# Changing a minibinder against a sigma-70 family factor

A phenylalanine stands out on this target, with side chains from the binder's first and third helices gathered around its ring. The target is a sigma-70 family RNA polymerase sigma factor from Reichenbachiella sp., possibly a single domain of it.

Target: MSDNQIIEELKIGNHEILRHVYEHLTSVESFVLNNSGTIHDAHDIFQEALIIFHRNVLRDEFQLTSTIRTYINAISRKMWLKKIRDKKMLMVNLDQLESHYSIEAFEFELAEVQSPELHEILIALLNNMGETCKEILQLFYFKKMGLESIKKKLGYATSQVVRQQKYRCLQKMRKSISSDLLKSQNETR

Starting 64-residue minibinder: MSWKELVKDFIQKLKDGDIYFDSDELRDKVIEQLEKLKNGKDDPKNEERAWSLLWYVVIFAKEN

The predicted pose of the binder on its target:
Amino acid sequence: MSDNQIIEELKIGNHEILRHVYEHLTSVESFVLNNSGTIHDAHDIFQEALIIFHRNVLRDEFQLTSTIRTYINAISRKMWLKKIRDKKMLMVNLDQLESHYSIEAFEFELAEVQSPELHEILIALLNNMGETCKEILQLFYFKKMGLESIKKKLGYATSQVVRQQKYRCLQKMRKSISSDLLKSQNETR
Amino acid sequence: MSWKELVKDFIQKLKDGDIYFDSDELRDKVIEQLEKLKNGKDDPKNEERAWSLLWYVVIFAKEN
Repeated sequence: MSDNQIIEELKIGNHEILRHVYEHLTSVESFVLNNSGTIHDAHDIFQEALIIFHRNVLRDEFQLTSTIRTYINAISRKMWLKKIRDKKMLMVNLDQLESHYSIEAFEFELAEVQSPELHEILIALLNNMGETCKEILQLFYFKKMGLESIKKKLGYATSQVVRQQKYRCLQKMRKSISSDLLKSQNETR
Repeated sequence: MSWKELVKDFIQKLKDGDIYFDSDELRDKVIEQLEKLKNGKDDPKNEERAWSLLWYVVIFAKEN
């Protein structure tokens, strides 16, 4: 059942459809357990996230801009991190509280672009890029070096050969993301 | 050129449309992330995240 079908069933009052959203409980459990919580905490947070999701779906202006999984995880993680923060305000140690709001947790709120899975895929692509491709792309895009200067620095015959090699590097990387690296990420979730 | 200067440069290129994604939502999310790194602490963890996002843009964005 697609995310849009789930939303439409909720809008017409079919509350039983929420059973399909429970498949995302394991992700919330993992986050809470890894962040000073218990399994009971995870279930309470998930139930609260479901209530918020359901209420928001019923609003006329609601528009799902990502997946239901991403939405539920973002709400659940935000609520859990707030709960930890509120607890520590009673304990007087603000530095420890800031350390607990790790950059990893903060990045999760910012959507799929910064997902741990995408980060792992990018690292693997960079490791498999080869040093020649990595060097050309670094010089061109990060050092802002022109093709003639890259030719001289790396010893290429012409700047057009450098241009062709840069293009081939990018095409190779783009094709790789649709292959075995994406398939293997399902085993590490 | 520092990683924060590169982040500023890539934000401007995305806003001007010199580089782009087919999805406006993806472009806006990438800009938002780059802005937070630009305005955040200059430490090794943020630098590593910035390099990952800069490489993402190099590999997947299109050029006009």

That phenylalanine is target F142. Nothing here was measured: all structures and binding outcomes are computed predictions. Each candidate is made from, and compared with, the best design so far, called the parent. Changes always refer to binder residues.

## Candidate 1: K29→I + K36→H

Both lysines sit in helix 2, without steady target contact. Would replacing them make a poorer binder?

Prediction: Yes, a far poorer one. The binder shifts, I29 only grazes target A111, and H36 finds no lasting partner. These contacts do not explain so large a loss.

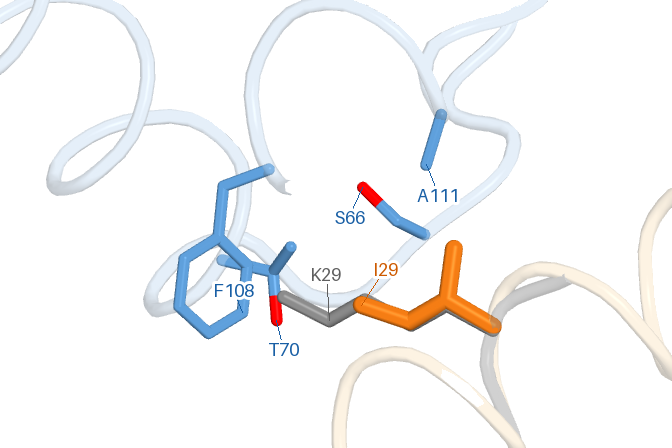
K29→I near target F108 and A111, with the old side chain gray, the new one orange and target residues blue. In every panel, a dashed line is a polar contact in that particular model; only those that persist from model to model count as bonds in the text.

## Candidate 2: K36→F + V58→P

K36 has no regular partner, while V58 in helix 3 rests against target Y141 and F142. Gain, loss, or wash?

Prediction: A large loss. No reliable bound arrangement emerges. Proline lacks a backbone NH and may distort the helix beside those rings, though F36 could contribute.

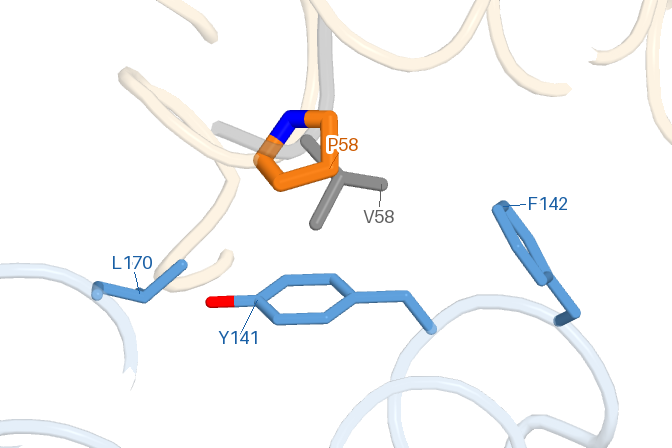
V58→P beside target Y141, F142 and L170.

## Candidate 3: L53→R + Y56→R

In helix 3, L53 brushes target V113 and Q114, and Y56 lies against target L118 and L122. Better binder, worse, or equivalent?

Prediction: Far worse. The binder cannot be placed with confidence. The charged arginines probably suit this largely nonpolar surface poorly.

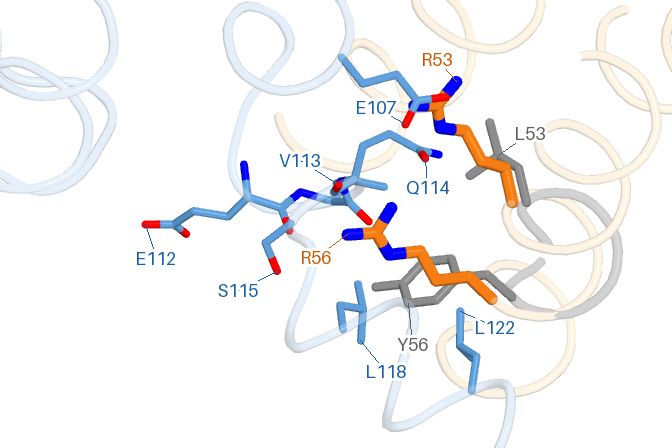
L53→R + Y56→R near target V113, Q114, L118 and L122.

## Candidate 4: W55→M + A61→S

W55 in helix 3 nestles among target L126, L137, Q138 and F142. Loop residue A61 hydrogen-bonds through its backbone to target R174. The claim is that this pair improves binding: agree or disagree?

Prediction: Disagree; it binds far worse. Its position becomes uncertain. Serine retains the backbone needed for that bond, so losing tryptophan's broad ring is the likelier cause.

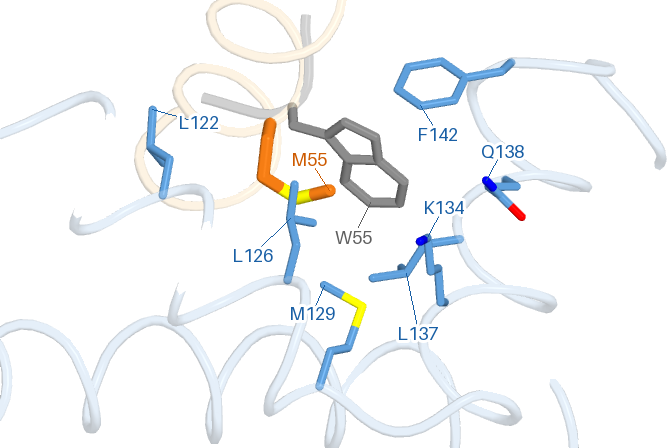
W55→M among target L126, L137, Q138 and F142.

## Candidate 5: R49→K + W55→T

R49 in helix 3 has no persistent contact, whereas W55 spans the target patch from L126 to F142. Is this candidate stronger than the parent?

Prediction: No, much weaker. No convincing complex forms. Lysine preserves the charge at 49, which suggests that threonine is too small to replace tryptophan.

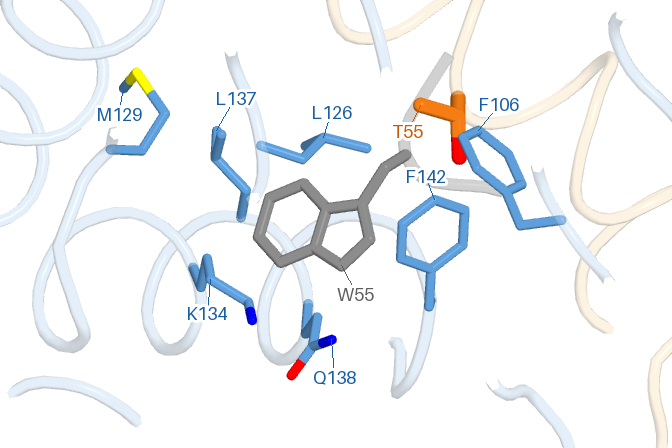
W55→T with target L126, L137, Q138 and F142.

## Candidate 6: E32→D + Y56→N

E32 in helix 2 makes no lasting contact, and Y56 covers target L118 and L122. Suppose both change: does binding suffer?

Prediction: Yes, severely. The binder has no dependable placement. Small, polar asparagine probably covers the leucines poorly, and aspartate may also weaken helix 2.

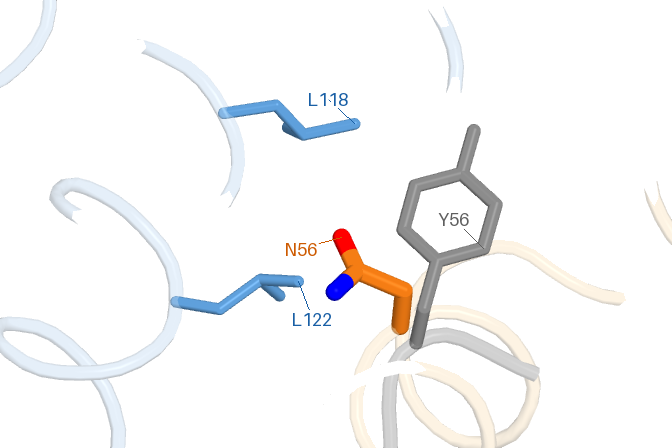
Y56→N beside target L118 and L122.

## Candidate 7: R49→Y + V58→I

Along helix 3, R49 lacks a steady partner and V58 meets target Y141 and F142. A quick check: gain, loss, or wash?

Prediction: Loss. Y49 reaches target Q114 and I58 keeps both aromatic neighbours, but the binder shifts. Isoleucine's extra bulk may disturb a close fit, although neither change is tested alone.

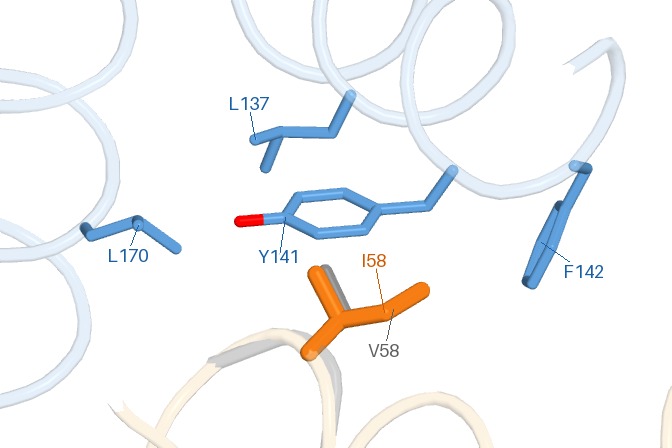
V58→I among target L137, Y141, F142 and L170.

## Candidate 8: W55→F + Y56→R

These helix 3 neighbours cover much of the target's nonpolar surface, including L126 and L137 under W55, and L118 and L122 under Y56. Is the result better, worse, or equivalent?

Prediction: Much worse. No trustworthy binding geometry remains. The smaller ring, the charge facing leucines, or both could be responsible.

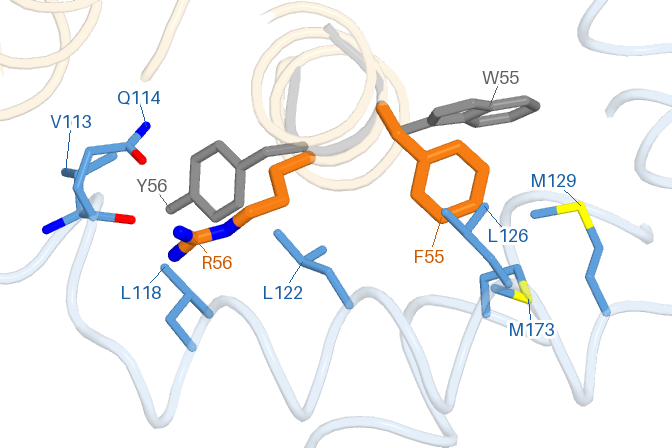
W55→F + Y56→R near target L118, L122, L126 and M129.

## Candidate 9: L6→F + S52→A

L6 in helix 1 leans on target F142, and S52 in helix 3 hydrogen-bonds to target H119. Would you agree that this candidate beats the parent?

Prediction: Disagree; it binds worse. F6 still meets F142, but A52 only skims target L118 and L122. The binder moves, and its Q33 loses contact with target Q114. Removing the serine hydroxyl plausibly costs an anchor, though the larger F6 may also matter.

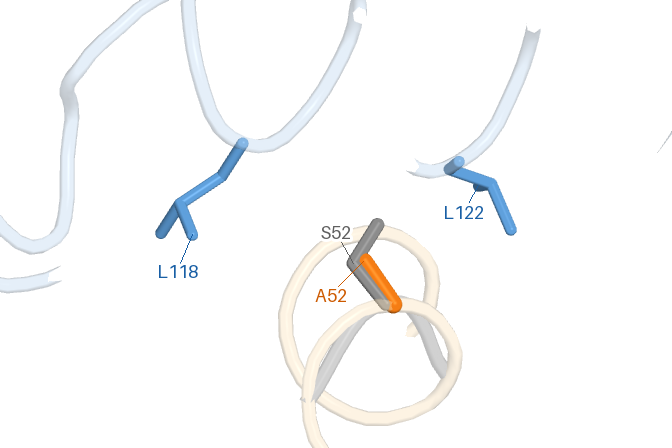
S52→A near target L118 and L122.

## Candidate 10: R49→M + L53→Q

In helix 3, R49 has no stable contact and L53 lightly touches target V113 and Q114. Does this pair bind more strongly than the parent?

Prediction: No, far more weakly. Where the binder sits becomes unclear. The sparse original contacts do not explain this; perhaps L53 supports the binder's own fold.

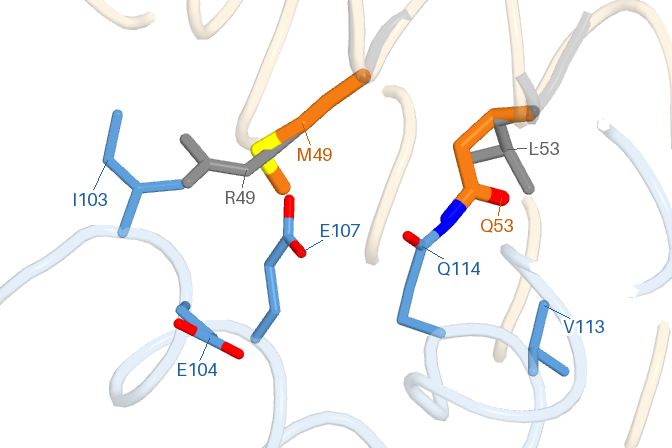
R49→M + L53→Q near target E107, V113 and Q114.

## Candidate 11: K29→P + I59→F

K29 in helix 2 has no steady partner. I59 in helix 3 lies against target M173 and R174, with a backbone hydrogen bond to the latter. Would these changes make a poorer binder?

Prediction: Yes, a poorer one. F59 keeps the bond and contacts target L122, L126, M129 and M173. Proline may disrupt helix 2 enough to outweigh that wider packing, or the ring itself may fit awkwardly.

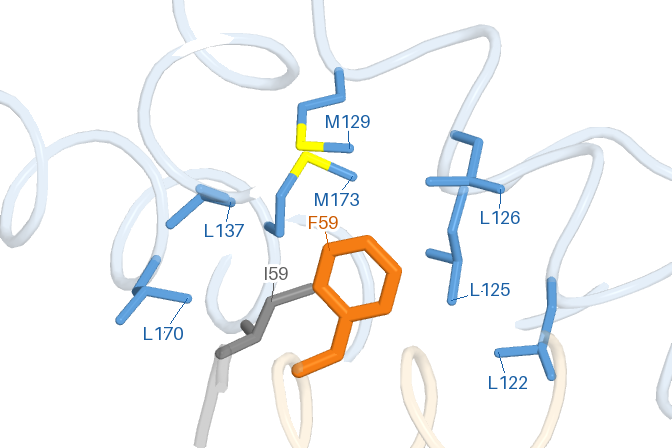
I59→F among target L122, L126, M129 and M173.

## Candidate 12: D22→N + Y56→F

Loop residue D22 makes no consistent contact, while Y56 in helix 3 rests on target L118 and L122. Is this a gain, a loss, or a wash?

Prediction: Gain. F56 keeps both leucines and adds target L110. Binder N22 and S23 form backbone hydrogen bonds to target E107, and binder L26 settles against it. Dropping the hydroxyl probably suits the leucine patch, while removing a negative charge may ease the approach to E107. Both changes carry forward in the new parent.

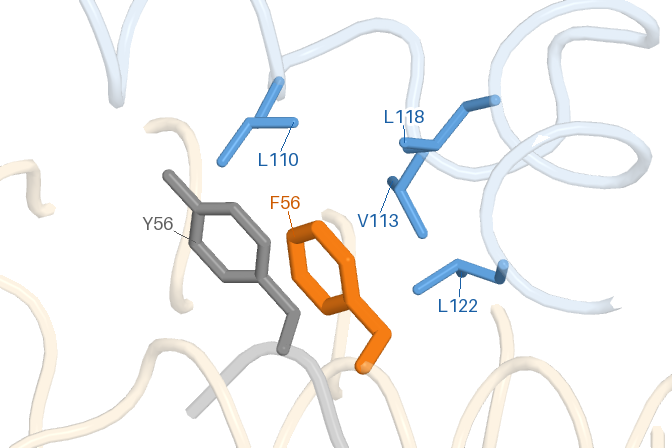
Y56→F with target L110, V113, L118 and L122.

## Candidate 13: K29→L + W51→I

In this parent, K29 in helix 2 contacts target A111, and W51 in helix 3 presses on target F142. How does the pair rate: better, worse, or equivalent?

Prediction: Far worse. The complex has no reliable arrangement. Isoleucine may fail to replace the broad ring against F142, though losing the lysine could also count.

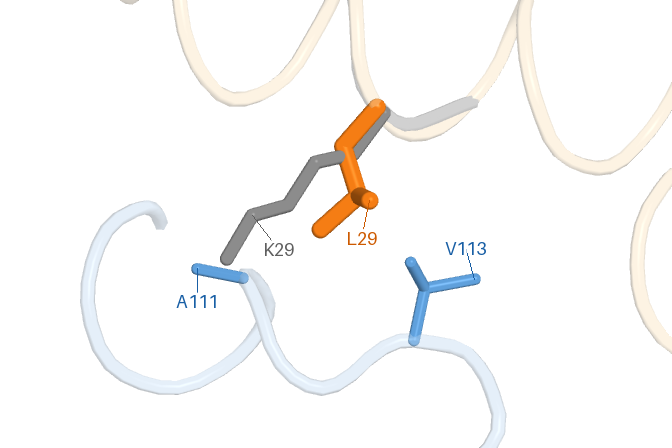
K29→L near target A111 and V113.

## Candidate 14: E48→P + A61→E

E48 in helix 3 grazes target H119 and I123, and loop residue A61 now only brushes target R174. The claim is better binding: agree or disagree?

Prediction: Disagree; it binds much worse. P48 meets target P116 and H119. E61 packs against and hydrogen-bonds to target Y141, and forms a salt bridge with target K166. However, the binder shifts: its N22 and S23 lose their bonds to target E107, and its L26 leaves target L110. The local gains apparently cost more elsewhere.

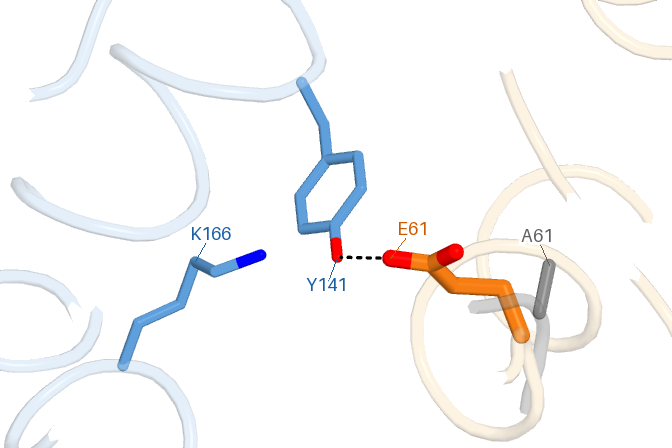
A61→E beside target Y141 and K166.

## Candidate 15: L53→A + L54→K

In helix 3, L53 now has no steady contact, while L54 sits against target F142. Is this a stronger binder than the parent?

Prediction: No, far weaker. The binder docks differently, with A53 just reaching target L118 and K54 lacking a lasting partner. Lysine probably suits F142 poorly, and alanine may loosen the binder's internal packing.

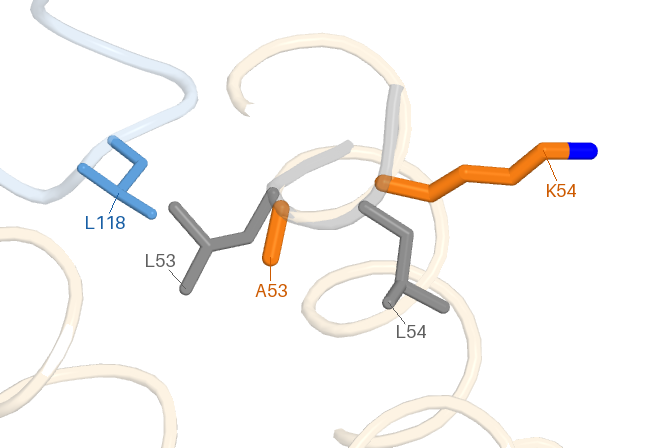
L53→A + L54→K with target L118.

## Candidate 16: I19→W + R49→Y

Neither I19, in a loop, nor R49, in helix 3, holds a steady target contact. Suppose both become aromatic: is the binder poorer?

Prediction: No, it is better. W19 rests on target Y141, and Y49 on target V113, Q114 and H119, although binder F60 loses target F106. The rings probably extend the interface while sparing its centre, and both carry forward. R49→Y also appears in candidate 7, which casts suspicion on V58→I there, but the parents differ.

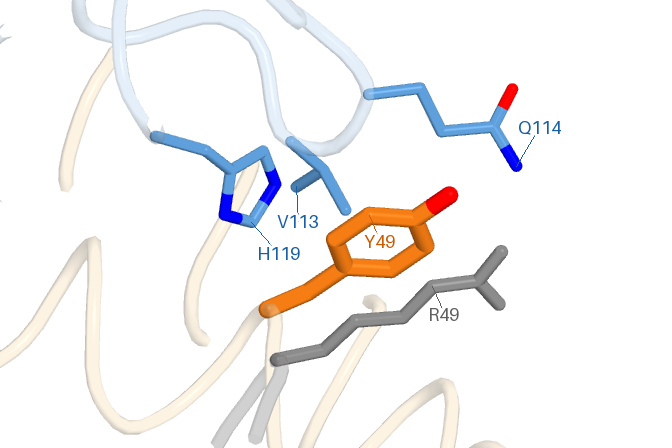
R49→Y against target V113, Q114 and H119.

## The resulting design

Candidate 16 is the best overall and is predicted to bind better than the start. It carries I19→W + D22→N + R49→Y + Y56→F.

Final sequence: MSWKELVKDFIQKLKDGDWYFNSDELRDKVIEQLEKLKNGKDDPKNEEYAWSLLWFVVIFAKEN

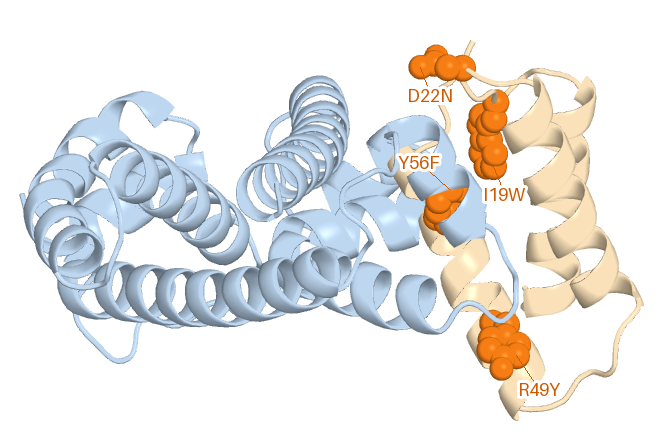
The final complex, with the target pale blue, the binder pale orange and side chains that differ from the start as orange spheres.

## What this target wants

The predictions favor a largely nonpolar face on helix 3. Binder W51, L54, W55 and V58 surround target F142, helped by L6 and F10 from helix 1. They favor keeping tryptophan at 51 and 55, leucine at 54 and compact valine at 58, with a nonpolar ring at 56 facing the target's leucines.

Around that centre, the favored design has aromatics at 19 and 49, neutral asparagine at 22, and a serine at 52 that hydrogen-bonds to target H119. The backbone at binder I59 and A61 bonds to target R174. Binder D9, K29 and E63 form salt bridges with target K144, E112 and K166, respectively.

The predictions argue against prolines in the helices, smaller residues at 55, strongly polar or charged side chains at 54 or 56, and replacing K29 or L53. Because every change comes paired with another, these preferences for individual positions remain inferences.